# Tuning a minibinder against the RelE toxin

The target is the bacterial addiction module toxin RelE.

Target sequence: MMMKYESTEEFARDYKKLLKKFPSLAEDFEVNKQYRIELFHFQKIDSNSIFEIQGVGNTSDLRFFKVKKFQCKSLKGRGAKSGIRIVYAYSPAEQKITFLEIYYKADQENEDRQRIVNFLSATGELSKK

Starting binder: QVERLMYGFSLLLSPERMGIVVENYEIMKGMSKEEQDKILDEFDTEDSIVLHILLTALSDEDD

This is the structural model for those sequences.
Amino acid sequence: MMMKYESTEEFARDYKKLLKKFPSLAEDFEVNKQYRIELFHFQKIDSNSIFEIQGVGNTSDLRFFKVKKFQCKSLKGRGAKSGIRIVYAYSPAEQKITFLEIYYKADQENEDRQRIVNFLSATGELSKK
Amino acid sequence: QVERLMYGFSLLLSPERMGIVVENYEIMKGMSKEEQDKILDEFDTEDSIVLHILLTALSDEDD
Repeated sequence: MMMKYESTEEFARDYKKLLKKFPSLAEDFEVNKQYRIELFHFQKIDSNSIFEIQGVGNTSDLRFFKVKKFQCKSLKGRGAKSGIRIVYAYSPAEQKITFLEIYYKADQENEDRQRIVNFLSATGELSKK
Repeated sequence: QVERLMYGFSLLLSPERMGIVVENYEIMKGMSKEEQDKILDEFDTEDSIVLHILLTALSDEDD
């Protein structure tokens, strides 16, 4: 089965801004999706780079993850220490990943947890209806 | 952990490319992270990321 991908409007704005600073992200993001995210969820193969975000109300139907150790080719010589972070929601039942946030750690130390809380609440309210 | 990653990569890469990946991993795993990162800059994006995943799989370092 193929993984379905969506992005929030907030993610799209973040991504567009970061692409201006780091043009290689167009390819980097797609390769990291395949070799880190898809491998983790489909094959259960852990690269020690994908971590469930605790304390945000994960459910069996919708879980939130952060990708670390993201290699960004525009950030030469940085390797795993690029500081690029990706936050996404995973729905096992739908086999769907929704990208919520991408940030550069030099600009923002941690994920915006309110985005996660708002996304979960909106999705949960819609699902219950 | 490295062995499972190599299995997973073998599902996505040709045998020839996988052989190149394994060879470079064995050479680079003894190098410093600084030297590894400099060498990875010379690979195309896919090979660079695949090798980077292998080289950092056992590290708990947070960037």

All structures and binding outcomes here come from computation, and none is measured.

## Helix 4, helix 3 and the acidic tail

Step 1 gives the binder glutamate in place of Ile20 and glutamine in place of His52. Predicted affinity increases, and this becomes the parent sequence. Position 20, in helix 2, has no lasting target contact either way. In helix 4, Gln52 keeps histidine's hydrogen bond to RelE Arg36 but bonds to the target backbone at Lys69 instead of Ala80. A flexible amide may suit this polar site, though either replacement could be responsible.

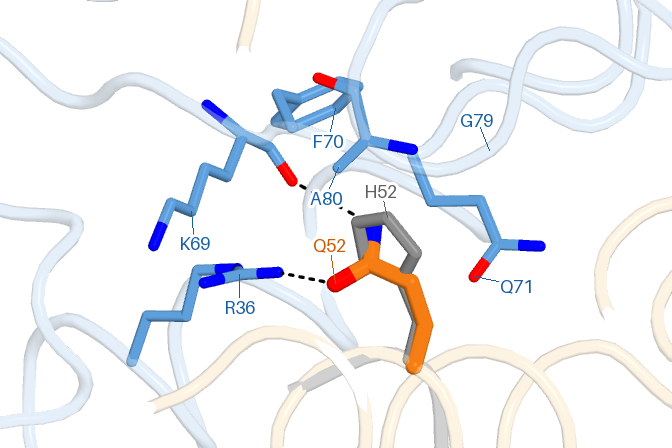
Glutamine (orange) in place of His52 (gray), with target residues including Arg36, Lys69 and Gln71 in blue. Here and below, any dashes link polar atoms that lie close in one sampled model; the discussion ignores those that don't recur across predictions.

Step 2 puts glutamine in place of both Asp41 and Glu61, and predicted affinity decreases sharply. The binder's Asp41, in helix 3, hydrogen-bonds with RelE Lys73 and Gly77, whereas glutamine only rests against target Lys76. In the binder's tail, position 61 loses its salt bridge to RelE Lys81. Removing negative charge beside these lysines is a plausible cost.

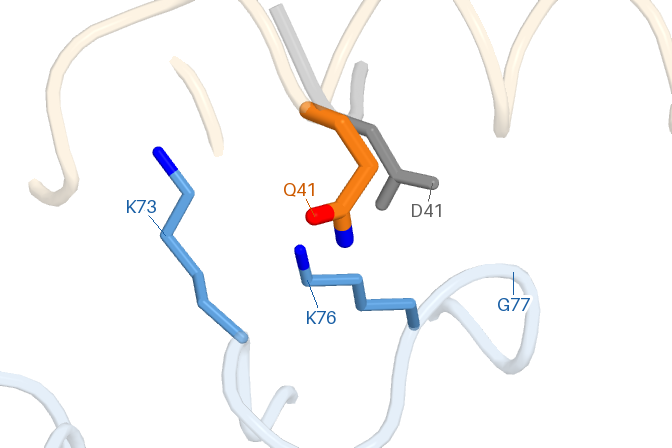
Glutamine in place of Asp41, beside target Lys73, Lys76 and Gly77.

Step 3, with tryptophan in place of Asp41 and histidine in place of Ser59, is strongly disfavored by the calculation. Tryptophan lies against RelE Lys73 and Lys76 but gives up the hydrogen bond to target Gly77. Position 59 loses its backbone bonds to RelE Asn48 and Lys69. Extra packing apparently cannot make up for these polar links.

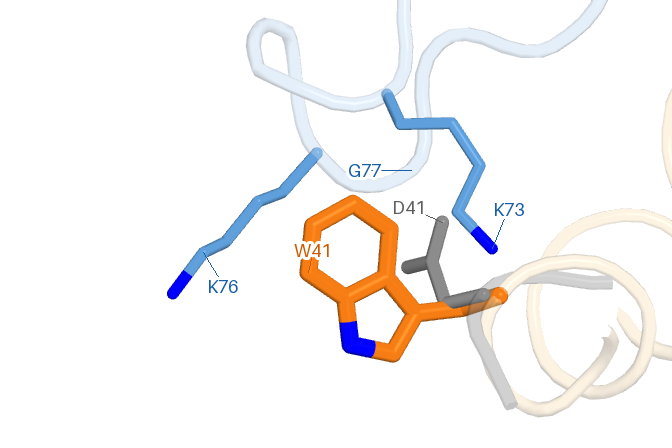
Tryptophan in place of Asp41, near target Lys73, Lys76 and Gly77.

Step 4 tries asparagine in place of Asp41 and glutamate in place of Asp60. Predicted affinity decreases. Asn41 only grazes RelE Lys73, Lys76 and Gly77, and the longer acid at 60 loses the hydrogen bond to target Asn48. Both replacements are conservative, so charge at 41, length at 60, or both may matter.

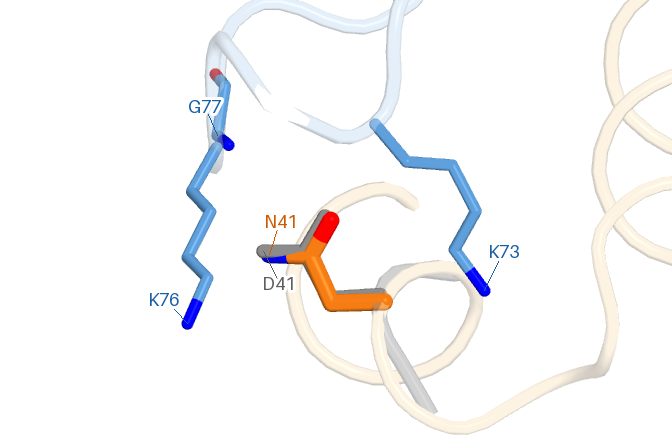
Asparagine in place of Asp41, with target Lys73, Lys76 and Gly77.

With glycine in place of Asp41 and histidine in place of Asp62, step 5 brings a large decrease in predicted affinity. Glycine has no side chain to offer the target loop and hardly reaches RelE Lys73, while position 62 loses contact with target Lys68. Glycine may also loosen helix 3, since the binder's Asp37 leaves RelE Gly77.

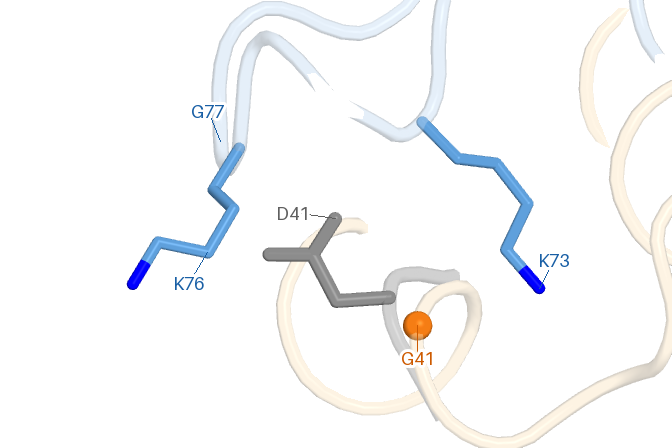
Glycine in place of Asp41, opposite target Lys73, Lys76 and Gly77.

Step 6 uses glutamine in place of both Asp37 and Asp44, which the calculation disfavors. Gln37 still sits against RelE Gly77, and loop position 44 loses only a marginal contact with target Lys73. These small local changes suggest that the acids help through their charge near a basic loop.

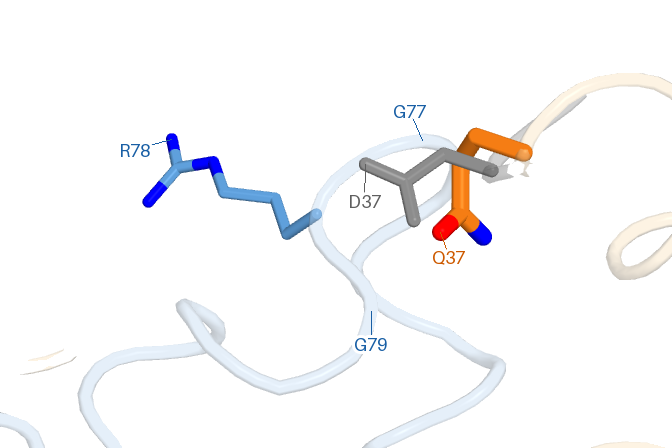
Glutamine in place of Asp37, beside target Gly77, Arg78 and Gly79.

Step 7 has asparagine in place of Thr45 and aspartate in place of Glu61. Predicted affinity is essentially unchanged, so the parent sequence stays. Early in helix 4, Asn45 keeps the hydrogen bond to RelE Glu27 and also bonds to target Asp28. The binder's Asp61 switches its salt bridge from RelE Lys81 to Arg85, suggesting that the tail can find alternative basic partners.

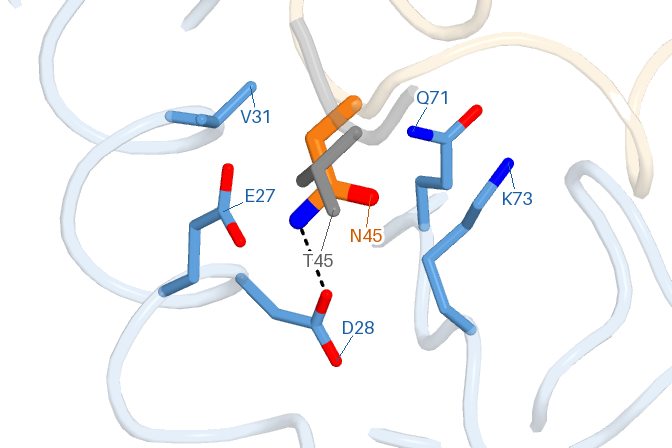
Asparagine in place of Thr45, with target Glu27, Asp28, Val31, Gln71 and Lys73.

In step 8, serine in place of Asp37 and glutamine in place of Asp60 decrease predicted affinity steeply. Serine merely brushes the target loop from Gly77 to Gly79, and Gln60 loses the hydrogen bond to RelE Asn48. The binder's Gln52 and Thr56 also lose their bonds to target Lys69, so the disturbance seems to reach helix 4.

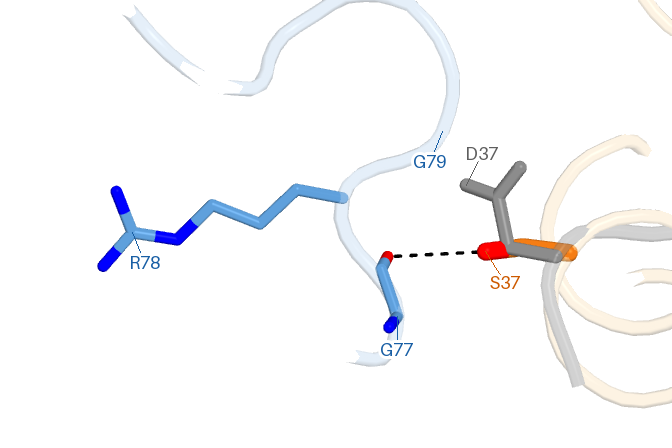
Serine in place of Asp37, near target Gly77, Arg78 and Gly79.

## Helices 1 and 4 around RelE Tyr35, and the flanking loops

Step 9 puts threonine in place of Arg4 and leucine in place of Phe9, and predicted affinity decreases. Both lie in helix 1. The short threonine loses arginine's hydrogen bond to the backbone of RelE Lys44. Leucine still meets target Tyr35 but no longer Leu39, probably covering less of this hydrophobic patch than the ring does.

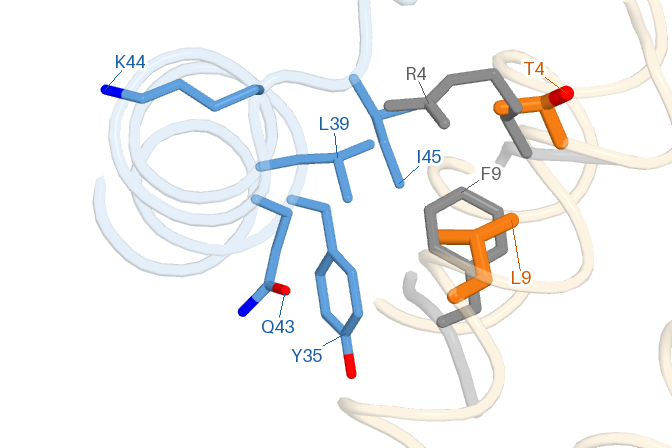
Threonine in place of Arg4 and leucine in place of Phe9, with target Tyr35, Leu39, Lys44 and Ile45.

Step 10 pairs glutamate in place of Arg4 with valine in place of Ile53. The calculation disfavors it. The bond to RelE Lys44 disappears again, and in helix 4 the smaller valine keeps target Arg36 but loses Tyr35. It may be too short to span the two.

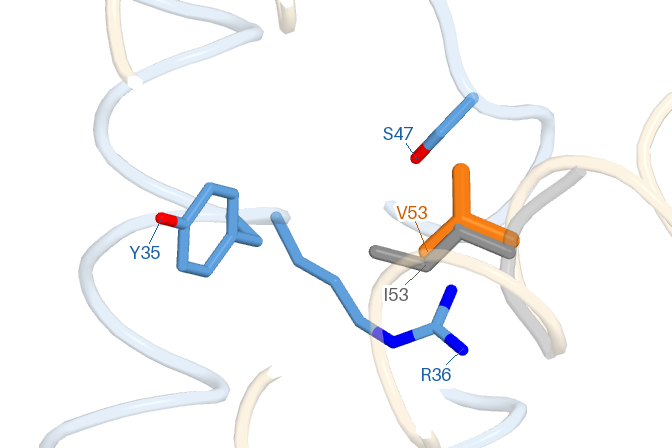
Valine in place of Ile53, beside target Tyr35, Arg36 and Ser47.

Step 11 introduces methionine in place of Phe43 and leucine in place of Asp60. Predicted affinity decreases. Loop position 43 bonds to RelE Lys73 through its backbone, which methionine preserves. Leu60 touches target Asn48, but its side chain can neither hydrogen-bond nor supply charge, making it the likelier cause.

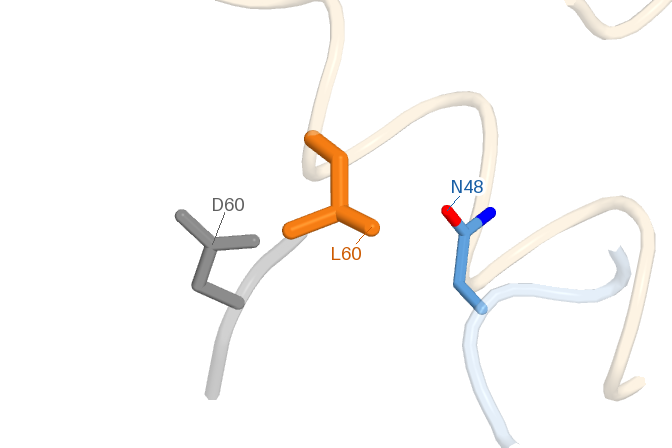
Leucine in place of Asp60 near target Asn48, with the old binder overlaid on the new pose.

In step 12, leucine in place of Phe9 and arginine in place of Thr45 leave predicted affinity about level, and neither is kept. Leu9 again misses RelE Leu39, while Arg45 forms salt bridges with target Glu27 and Asp28. A gain at this acidic patch may offset a packing loss, or both effects may be small.

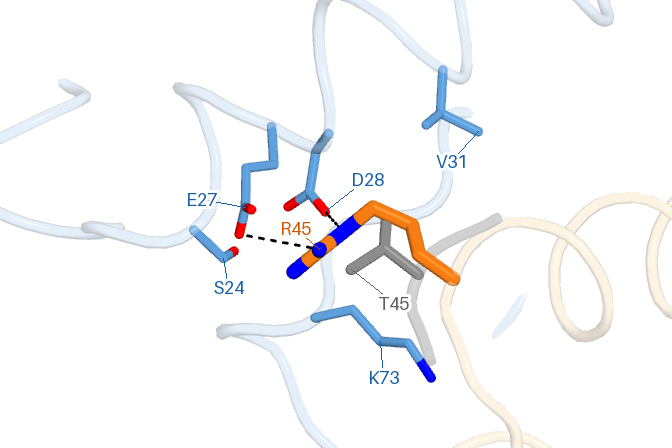
Arginine in place of Thr45, with target Glu27, Asp28, Val31 and Lys73.

Step 13, with threonine in place of Ile49 and valine in place of Ala57, is favored by the calculation and becomes the parent sequence. In helix 4, Thr49 stays against RelE Val31, gives up target Asn32 and hydrogen-bonds to target Gln71. Its methyl and hydroxyl plausibly suit this partly polar surface. Just past the helix, Val57 adds packing against RelE Ser47 while keeping its backbone bond to target Asn48. Either replacement could supply the gain.

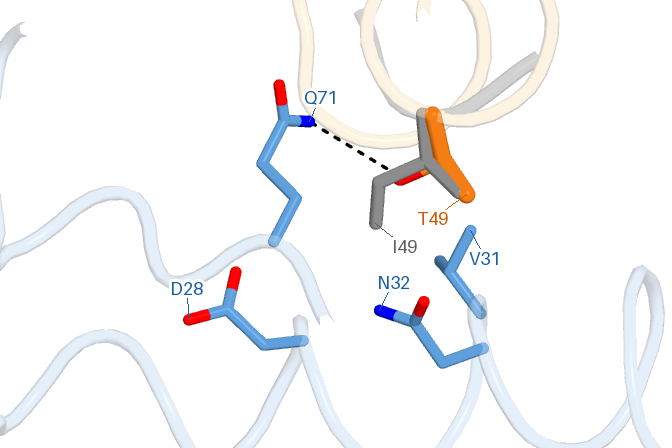
Threonine in place of Ile49, among target Asp28, Val31, Asn32 and Gln71.

Step 14 tries isoleucine in place of Leu5 and serine in place of Asp60. Predicted affinity decreases greatly. In helix 1, isoleucine branches closer to the backbone and retains RelE Ile45 but not Ser47. Position 60 loses an already faint contact with target Asn48, and the binder's Thr56 and Val57 lose their backbone bonds to RelE. The acid may help position the tail.

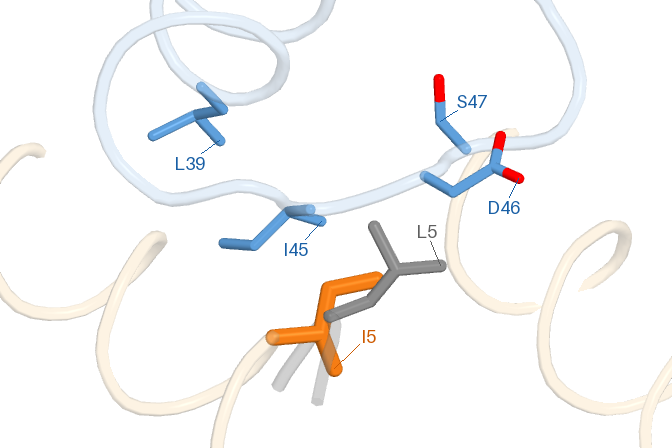
Isoleucine in place of Leu5, near target Leu39, Ile45, Asp46 and Ser47.

Leucine in place of Ile53 and arginine in place of Asp62 make up step 15, which the calculation strongly disfavors. Leu53 keeps RelE Tyr35 and Arg36 but loses target Ser47. Reversing the charge at 62 removes a salt bridge to RelE Arg85 and may repel the tail, consistent with the binder's Val57 and Ser59 losing their bonds to target Asn48.

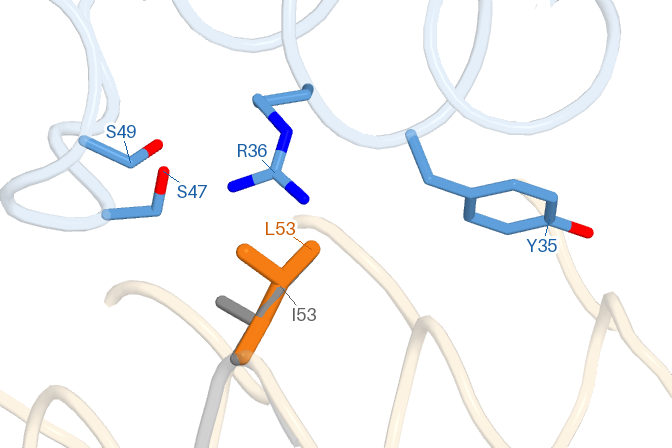
Leucine in place of Ile53, with target Tyr35, Arg36 and Ser47.

Step 16 has leucine in place of Asp44 and tyrosine in place of Ile53, and predicted affinity decreases sharply. No reliable binding arrangement emerges, so the new contacts are unknown. Tyrosine may be too bulky for the space isoleucine fills among RelE Tyr35, Arg36 and Ser47, and losing the acid near target Lys73 could contribute.

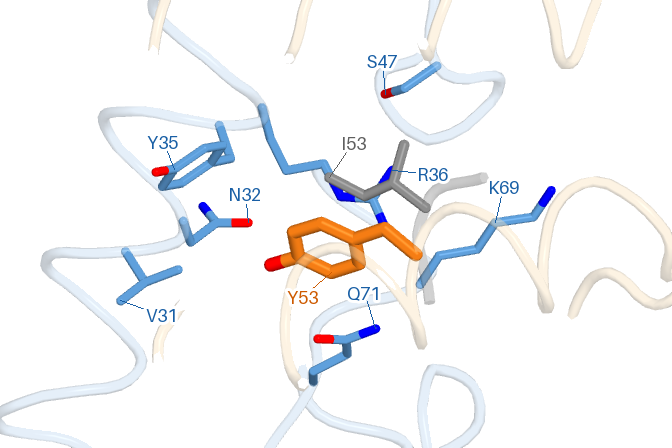
Tyrosine in place of Ile53, with target residues including Tyr35, Arg36 and Ser47.

Step 17 combines methionine in place of Arg4 with aspartate in place of Gly8. The pair is heavily disfavored by the calculation, and the binder's placement is again uncertain. In the parent sequence, Gly8 lies close to RelE Leu39 and Ile45, so aspartate might force a charge into a tight, nonpolar gap. Methionine also lacks arginine's hydrogen-bond donors for the backbone of target Lys44.

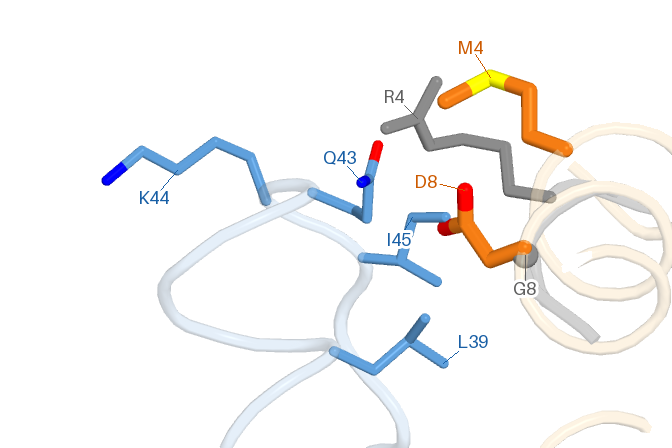
Methionine in place of Arg4 and aspartate in place of Gly8, overlaid on the earlier pose near target Leu39, Lys44 and Ile45.

## The rims near RelE Gln43 and Glu27

Step 18 puts lysine in place of Leu11 and isoleucine in place of Asp47. Predicted affinity increases, and both join the parent sequence. In helix 1, Lys11 only skims RelE Gln43, where leucine rests against it. Position 47, in helix 4, has no stable target contact before or after. The contacts do not explain this gain.

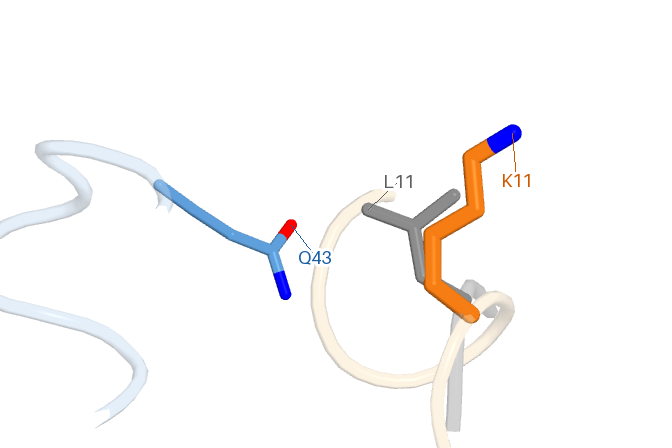
Lysine in place of Leu11, beside target Gln43.

With glutamate in place of Arg4 and asparagine in place of Thr45, step 19 shows no clear change in predicted affinity and is not carried forward. Glu4 loses the bond to RelE Lys44 but still lies against target Ile45. Asn45 hydrogen-bonds to RelE Asp28 instead of Glu27. Arginine at position 4 therefore looks dispensable, at least in this combination.

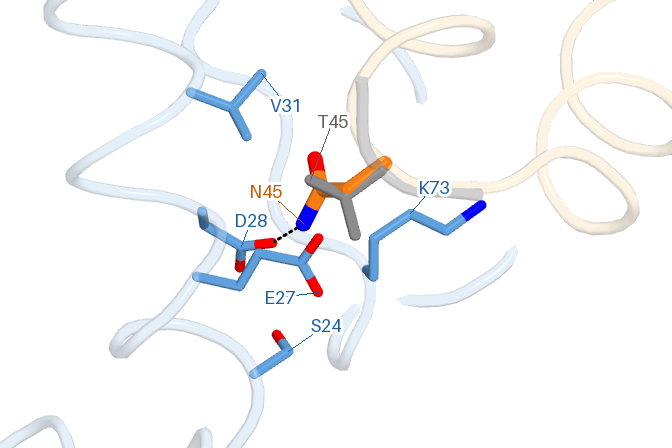
Asparagine in place of Thr45, near target Glu27, Asp28, Val31 and Lys73.

## The whole interface

The best design comes from step 18, and its predicted affinity is far above that of the start. It carries Glu20 and Gln52 from step 1, Thr49 and Val57 from step 13, and Lys11 and Ile47 from step 18.

Final binder: QVERLMYGFSKLLSPERMGEVVENYEIMKGMSKEEQDKILDEFDTEISTVLQILLTVLSDEDD

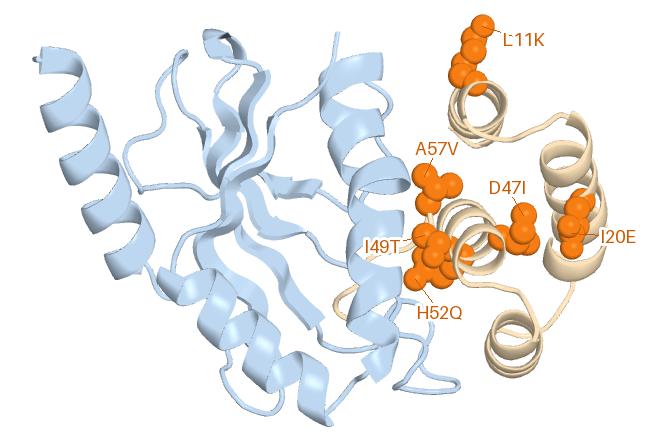
The final complex, with RelE in pale blue, the binder in pale orange and the replaced side chains as orange spheres.

Because replacements come in pairs, preferences at single positions are inferences. The predictions favor a closely fitted hydrophobic center, with the binder's Leu5, Phe9, Leu12, Leu13, Val50 and Ile53 covering the region around RelE Tyr35, Leu39 and Ile45. Beside it, they favor a small, partly polar threonine at binder position 49, a hydrogen-bonding glutamine at 52 and a compact valine at 57.

They also favor acids facing the target's basic loops: the binder's Asp37 and Asp41 in helix 3, and Asp60 and Asp62 in the tail. Backbone hydrogen bonds to RelE Asn48, Lys69 and Lys73 appear to hold these flanks in place. Binder position 45 is more permissive, accepting threonine, asparagine or arginine in the combinations tried.

For predicted affinity, the things to avoid in the binder are neutralizing or reversing those acids, changing the size or branching of Ile53, and putting a charged side chain at Gly8.